# Side-chain swaps in a minibinder against a NUDIX hydrolase

The target is a NUDIX hydrolase from Flavobacteriia.

Target sequence: MKPFNVRVYALLEHKGKLLVIHEPFQGKLIYKFPGGGLEFGEGTRDCLKREFKEELYLDVVIGPHFYTQDFFVRNAFDPTEQVLLIYYKVTITDKALAKLKVLDADINELLWIKPTDLNAEKFTLDADKVVIELYKKENFES

Starting binder sequence: ENIYIRKIKSEKDFKKLRSRILKLYPDATVTLQFGYSGYWIVMLGDEDTIKRIIKLDFEELLK

Modelled complex:
């Protein structure tokens, strides 16, 4: 059986800006949204709560589903795996955000970017690029 | 209100970066976060200040 690598990511908007992580990937520094791999025994919303607490010590509020990758993606590191990416809108209170601590050694930078300033070319995942365009469209056409 | 966090290698680097950043942007708040996972320089300021700090060449500031 060929395994799936399911990853769940967050569009955490606070005061008009999205949280973006800069970290190493394949020997390069790339931008990504917060999140990580779904573990056996948890749902996708539980995964995001766990990842935010583990990586950033943040208690977040998981909002609606935003996008599920609907095209085939092969894992670049393991061609026997297929990758499935799931994105949620996420919010945070000022009180919870005040507790921010970077706990993941792989995080190189953590910054807040206005959606209009997002550069899709700096993101490695094709699904991130789709998400960025969909998110910009929602914020500009509403 | 605006925050920028960047990984650094040591407290020595933090002290050098803090001094040089505050010389350029004296109204910024620059603190160190450290623990099991590593060292981070934490910078707070208004939007324009943080945008300018993000664009700094931190490797050059350490030379």
């Amino acid at each position: 059986m060929k395994p799936f690598n399911v990853r769940v990511y967050a569009l955490l908007e606070h005061k008009g800006k999205l949280l973006v992580i800069h970290e190493p990937f394949q020997g390069k520094l790339i931008y990504k949204f917060p999140g990580g791999g779904l573990e056996f025994g948890e749902g996708t919303r539980d995964c995001l709560k766990r990842e935010f607490k583990e990586e950033l010590y943040l208690d977040v509020v998981i909002g609606p589903h935003f996008y599920t990758q609907d095209f085939f993606v092969r894992n670049a590191f393991d061609p026997t795996e297929q990758v499935l990416l799931i994105y949620y809108k996420v919010t945070i209170t000022d009180k919870a955000l005040a507790k921010l601590k970077v706990l993941d050694a792989d995080i190189n930078e953590l910054l807040w970017i206005k959606p209009t300033d997002l550069n899709a070319e700096k993101f490695t995942l094709d699904a991130d690029k789709v998400v960025i365009e969909l998110y910009k469209k929602e914020n500009f056409e509403s | 209100e605006n925050i920028y966090i960047r990984k650094i290698k040591s407290e020595k680097d933090f002290k050098k970066l803090r001094s040089r950043i505050l010389k350029l942007y004296p109204d910024a708040t620059v603190t160190l976060q450290f623990g099991y996972s590593g060292y981070w320089i934490v910078m707070l300021g208004d939007e324009d200040t943080i945008k300018r700090i993000i664009k700094l060449d931190f490797e050059e500031l350490l030379k």

All structures and binding effects described here are computed predictions; none has been measured.

## Ser37Gly

Ser37, in a binder loop, hydrogen-bonds to the backbone of target Val102 and rests against Leu103 and Ala105. Built from the starting design, the Ser37Gly mutant is predicted to be the weaker binder.

No reliable bound arrangement emerges. Glycine removes the side chain and adds flexibility, which may unsettle the loop. The starting design remains the current lead.

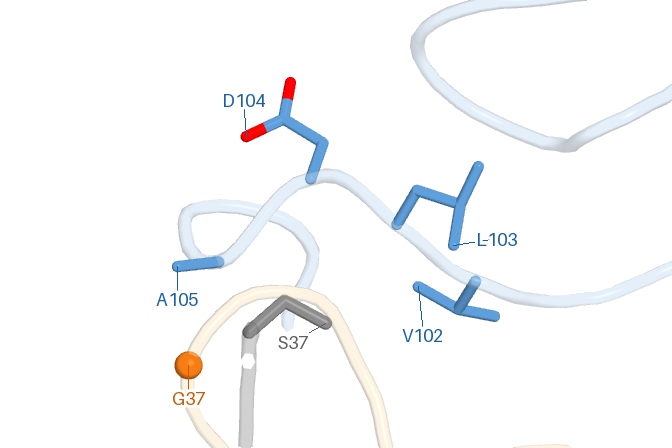
Ser37Gly overlaid on the starting pose, with the old side chain gray, the new residue orange, and target Val102, Leu103, Asp104 and Ala105 blue. Throughout, dashed lines are the polar contacts of just the one model drawn; the description keeps to bonds found in a majority of the models.

## Ser37Ala

Alanine at the same position removes only serine's hydroxyl, the group bonded to target Val102. With this swap, the binder is predicted to bind far more tightly.

Ala37 loses the hydrogen bond but still touches target Leu103 and Ala105. A methyl group probably suits these nonpolar neighbors better than a hydroxyl that must shed water to fit. This mutant becomes the current lead.

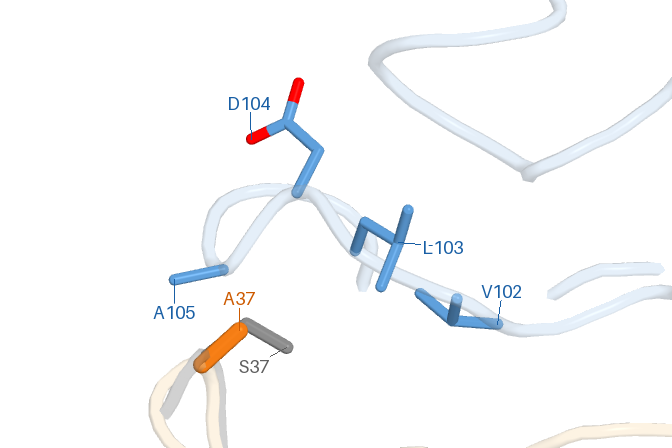
Ser37Ala beside target Val102, Leu103, Asp104 and Ala105.

## Trp40Leu

Trp40, on the binder's third strand, lies against target Val102, Asp104 and Ala105 and hydrogen-bonds to the backbone of Ile107. Predicted affinity for the Trp40Leu mutant drops sharply.

Leu40 reaches only target Val102, and binder Ala37 loses touch with target Ala105. Hydrophobicity alone seems insufficient: leucine has neither the broad face of the indole ring nor its NH donor.

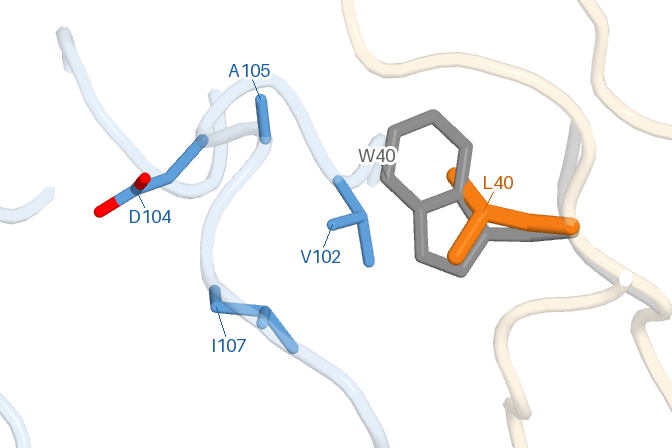
Trp40Leu with target Val102, Asp104, Ala105 and Ile107.

## Glu47Thr

Glu47, on the binder's second helix, touches target Lys17 and forms a salt bridge with Lys114. The Glu47Thr mutant is predicted to bind worse.

Thr47 hydrogen-bonds to target Lys17, but the salt bridge is gone. Beside these lysines, a neutral hydroxyl is probably a poor substitute for a negative charge.

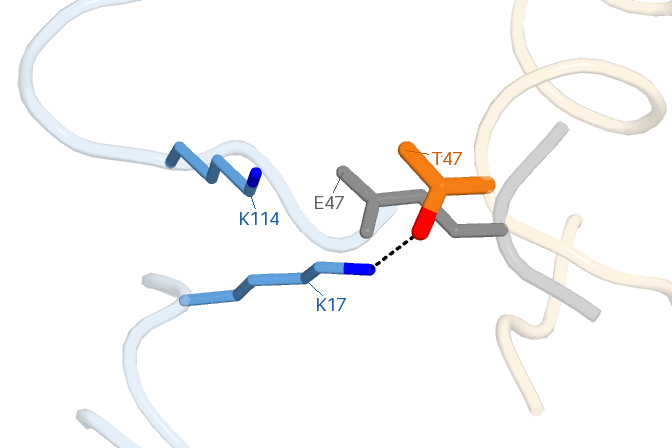
Glu47Thr near target Lys17 and Lys114.

## Lys7Ser

Lys7, on the binder's first strand, hydrogen-bonds to the backbone of target Ala105. It also leans on target Asn108 and pairs with it backbone to backbone. Swapping in serine loosens the predicted grip.

Ser7 keeps the Asn108 contacts but loses the bond to Ala105, and binder Arg6 sits less snugly against target Glu109. Serine is probably too short to reach the target loop.

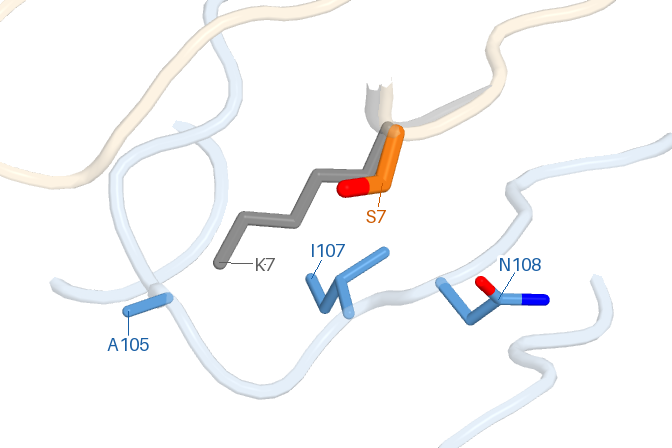
Lys7Ser with target Ala105, Ile107 and Asn108.

## Arg6Pro

Arg6, also on the binder's first strand, lies along target Glu109 and forms a salt bridge with it. With Arg6Pro, the binder ends up binding far worse in the prediction.

The mutant cannot be placed on the target with confidence. Proline removes the positive charge and fits poorly in a strand, and either could contribute.

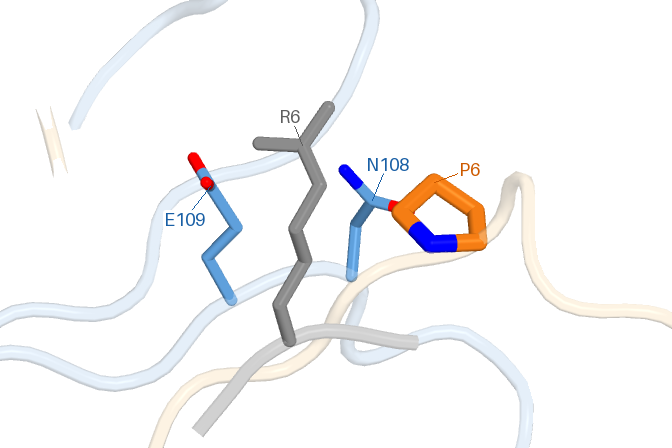
Arg6Pro overlaid on the current lead's pose, beside target Asn108 and Glu109.

## Ala37Phe

The binder's loop residue Ala37 nestles against target Leu103 and Ala105. Built from the current lead, the Ala37Phe mutant is expected to be much the weaker binder.

Despite its size, Phe37 only grazes target Ala105 and no longer meets Leu103. The ring probably cannot fit where the methyl group sits.

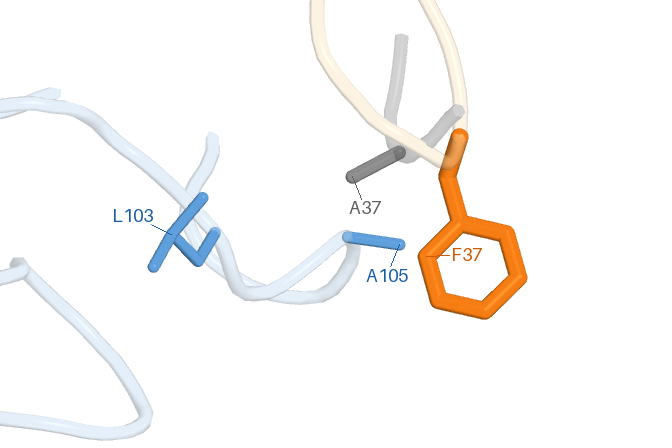
Ala37Phe beside target Leu103 and Ala105.

## Ile5Arg

Ile5, on the binder's first strand, sits among target Leu100, Val102 and Leu110, and its backbone hydrogen-bonds to that of Leu110. With arginine here, the binder is predicted to bind far more loosely.

The modelled complex is too uncertain to show new contacts. A likely cause is the cost of burying a long, charged side chain in a hydrophobic patch.

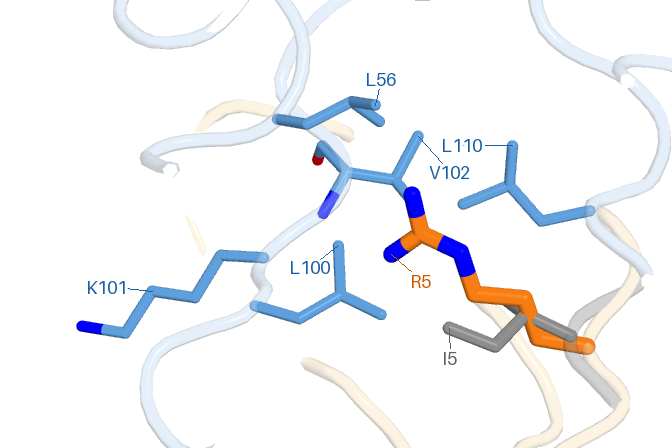
Ile5Arg overlaid on the current lead's pose, among target Leu56, Leu100, Lys101, Val102 and Leu110.

## Trp40Lys

Lysine now replaces binder Trp40, which covers target Val102, Asp104 and Ala105 and bonds to the Ile107 backbone. Predicted affinity falls steeply.

No dependable binding geometry is found. Lysine can donate hydrogen bonds, but a thin, charged chain presumably cannot stand in for a rigid aromatic surface.

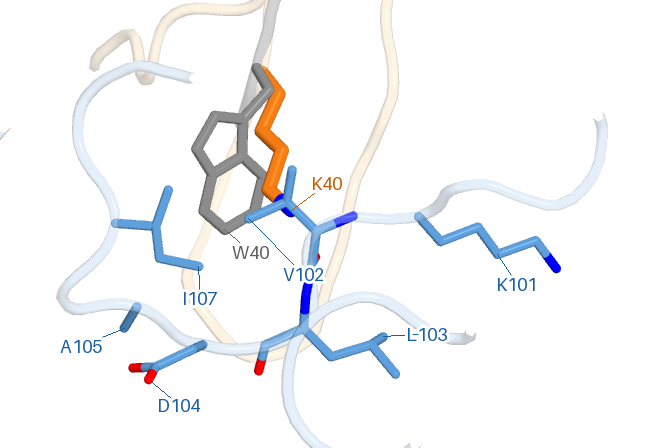
Trp40Lys overlaid on the current lead's pose, with target Lys101 through Ala105 and Ile107.

## Lys7Leu

This swap puts leucine in place of binder Lys7, which contacts target Asn108 and the backbone of Ala105. The mutant is predicted to bind far worse.

Its position on the target is unresolved. Leucine's side chain cannot donate a hydrogen bond, and its branched, nonpolar bulk may sit badly among these polar groups.

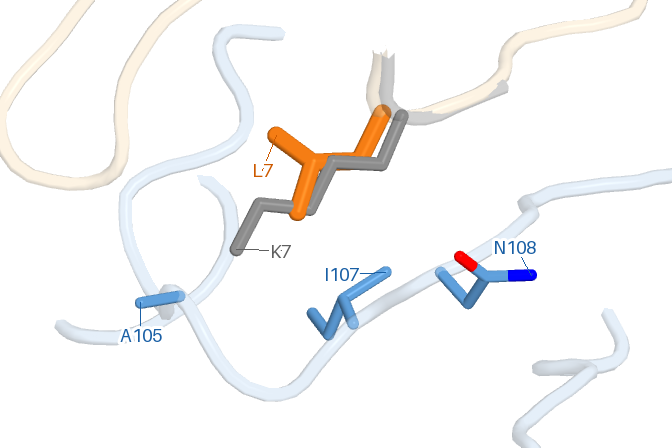
Lys7Leu overlaid on the current lead's pose, near target Ala105, Ile107 and Asn108.

## Gln33Leu

Gln33, on the binder's second strand, rests on target Lys101 and hydrogen-bonds to the backbone of Val102. Changing it to leucine greatly loosens the predicted grip.

There is no trustworthy complex to inspect. Leucine is roughly similar in size but lacks the amide, suggesting that the bond to the target backbone matters here.

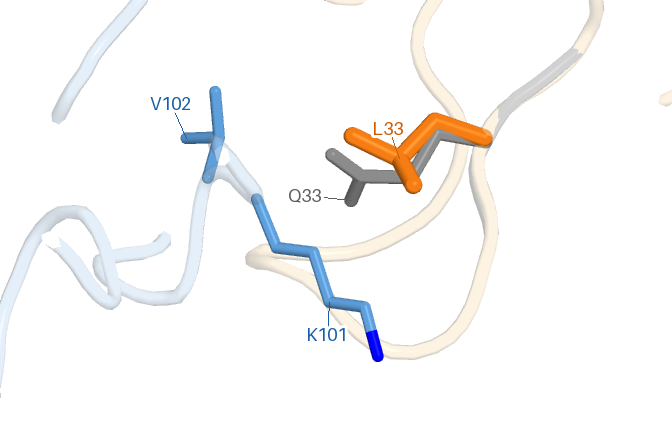
Gln33Leu overlaid on the current lead's pose, beside target Lys101 and Val102.

## Ile5Leu

Binder Ile5, in contact with target Leu100, Val102 and Leu110, is swapped for its isomer leucine. The binder ends up with worse predicted binding.

Leu5 keeps the backbone bond and still touches Leu100 and Leu110, but loses Val102. Binder Ala37 and Trp40 both lose target Ala105, Trp40 settles against target Ile107, and binder Asn2 moves its hydrogen bond from target Lys17 to the Trp112 backbone. Isoleucine's branch near the backbone seems to fill this patch in a way that also seats the neighboring residues.

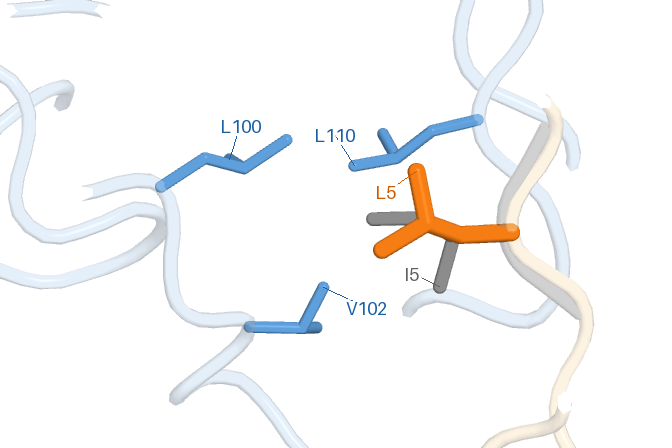
Ile5Leu among target Leu100, Val102 and Leu110.

## Arg6Glu

Arg6Glu reverses the charge of the binder residue that pairs with target Glu109. Against the current lead, this mutant is predicted to be by far the weaker binder.

No convincing bound structure results. The swap probably turns an attraction into a repulsion, right beside the paired strands.

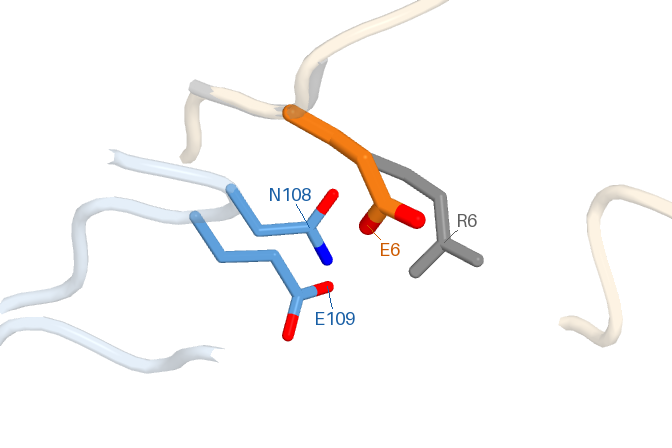
Arg6Glu overlaid on the current lead's pose, beside target Asn108 and Glu109.

## Asn2Glu

Asn2, early in the binder's first strand, hydrogen-bonds to target Lys17. With glutamate here, the binder is predicted to bind about as tightly as the current lead.

Glu2 touches Lys17 and forms a salt bridge with it, while binder Ile5 loses side-chain contact with target Leu110. These changes may cancel, or a salt bridge near the chain's end may add little. The swap is not carried forward.

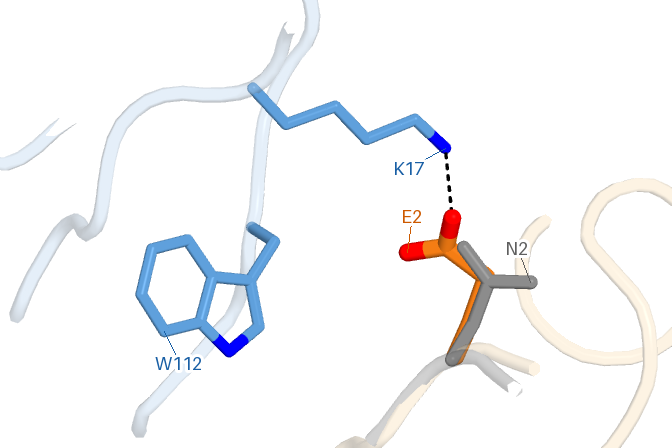
Asn2Glu near target Lys17 and Trp112.

## Lys7Arg

Arginine keeps the positive charge of binder Lys7, the partner of target Ala105 and Asn108. Predicted affinity for the Lys7Arg mutant goes down.

Arg7 retains lysine's interactions and also presses against Ala105, so the contacts do not explain the loss.

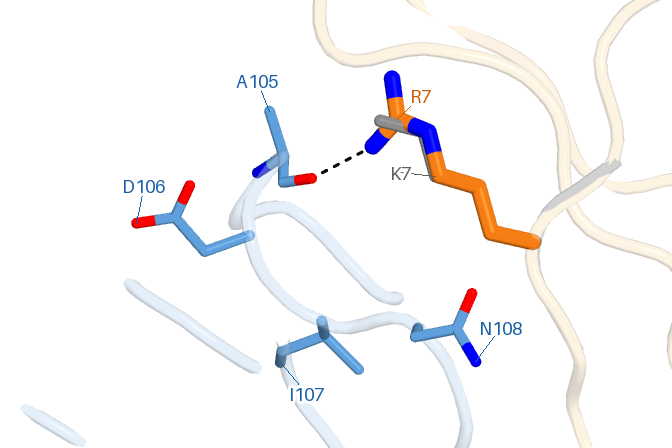
Lys7Arg with target Ala105, Asp106, Ile107 and Asn108.

## Ile3Gln

Ile3, on the binder's first strand, only brushes target Leu110, Leu111 and Trp112. The Ile3Gln mutant is predicted to bind better.

Gln3 hydrogen-bonds to target Trp112, plausibly making better use of a spot where isoleucine buries little. Elsewhere, binder Lys51 is no longer close to the like-charged target Lys114, although binder Glu47 approaches target Asp117 and binder Ile5 loses target Leu100. This mutant, which also carries Ser37Ala, becomes the current lead.

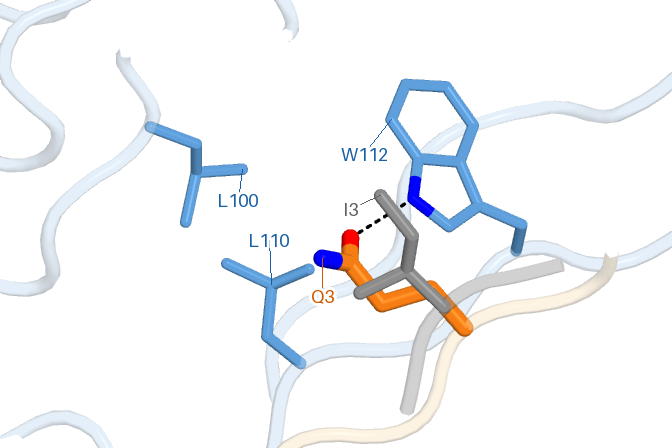
Ile3Gln with target Leu100, Leu110 and Trp112.

## Arg6Trp

In the current lead, binder Arg6 still forms its salt bridge with target Glu109. Replacing it with tryptophan loosens the predicted grip severely.

The mutant finds no well-defined place on the target. Tryptophan is large but neutral, so bulk apparently cannot replace the charge pairing.

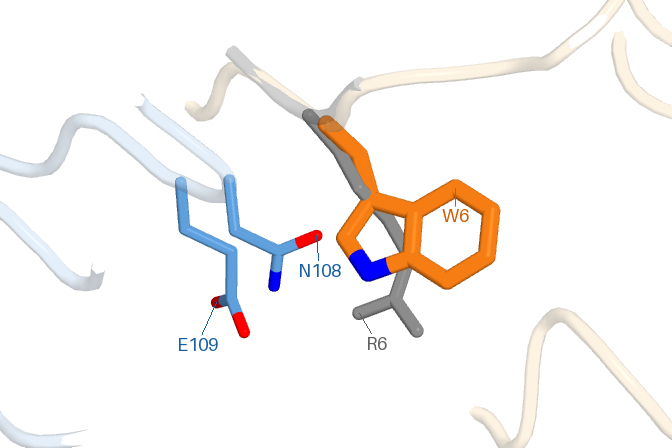
Arg6Trp overlaid on the current lead's pose, beside target Asn108 and Glu109.

## Glu47Asp

Binder Glu47 pairs with target Lys114 but also lies near the negatively charged Asp117. Aspartate shortens the side chain by a carbon, and the binder ends up with better predicted binding.

Asp47 forms salt bridges with target Lys17 and Lys114 and is clear of Asp117. The shorter chain probably places the charge more favorably. Meanwhile, binder Gln3 loses its hydrogen bond to target Trp112, and binder Asn2 bonds to the Trp112 backbone instead of Lys17, against which it now rests. The swap joins the current lead.

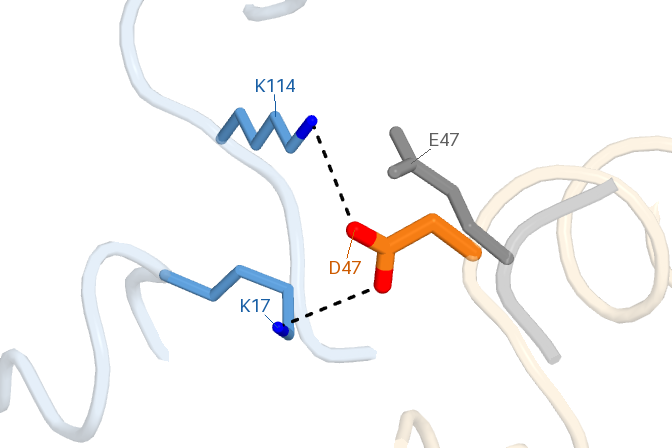
Glu47Asp near target Lys17 and Lys114.

## Arg6Asn

Asparagine puts a short, neutral amide in place of binder Arg6, the salt-bridge partner of target Glu109. Built from the current lead, this mutant is predicted to be a far weaker binder.

Its bound arrangement is uncertain. Polarity without arginine's charge and reach seems not to be enough.

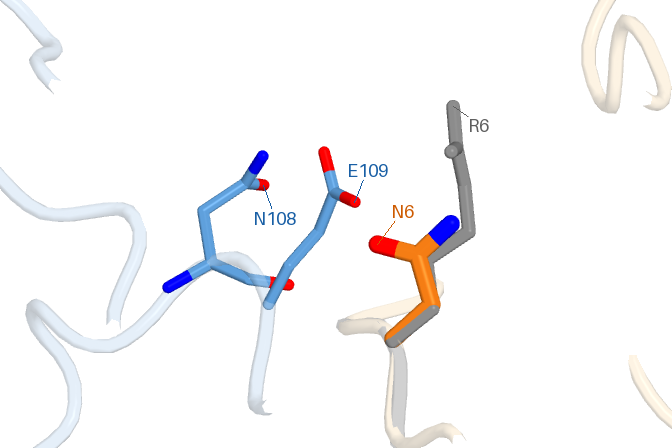
Arg6Asn overlaid on the current lead's pose, beside target Asn108 and Glu109.

## The final design: Ile3Gln, Ser37Ala and Glu47Asp

The best design in the series combines these three swaps. Its modelled interface is confident, and it is predicted to bind far better than the starting design.

Final binder sequence: ENQYIRKIKSEKDFKKLRSRILKLYPDATVTLQFGYAGYWIVMLGDDDTIKRIIKLDFEELLK

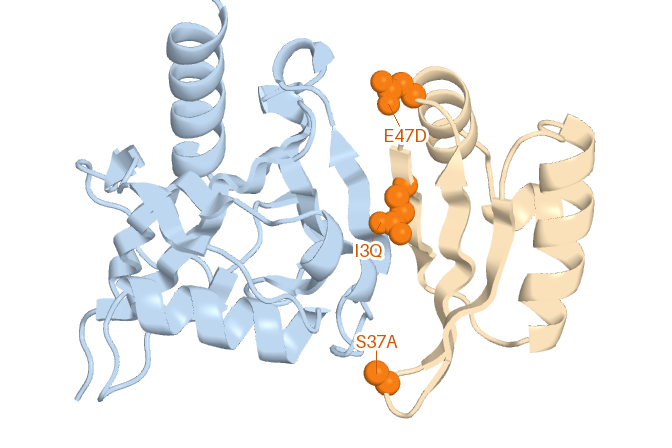
The final complex, with the target pale blue, the binder pale orange, and the side chains from Ile3Gln, Ser37Ala and Glu47Asp as orange spheres.

## What this target wants from a binder

The predictions favor a first strand that pairs with the target backbone at Asn108 and Leu110. Along it, they favor isoleucine at binder position 5 for the hydrophobic patch at target Val102 and Leu110, arginine at 6 for target Glu109, and lysine at 7 to reach the backbone of target Ala105. Even the conservative Ile5Leu and Lys7Arg lower predicted affinity.

Against the target loop from Lys101 to Ile107, the preferred binder residues are a hydrogen-bonding glutamine at 33, a small nonpolar alanine at 37 and a broad aromatic tryptophan at 40. Near target Lys17 and Lys114, position 47 does best with a negative charge, aspartate ahead of glutamate. Position 3 favors glutamine over isoleucine, although its hydrogen bond is absent from the final model, and position 2 accepts asparagine or glutamate. Binder Tyr4, Lys51 and Ile54 also contact the target, but no mutant tests them.

The predictions argue against putting a charge at position 5, removing the positive charge at 6, placing leucine at the polar positions 7 and 33, using glycine or a bulky ring at 37, and giving up the indole at 40.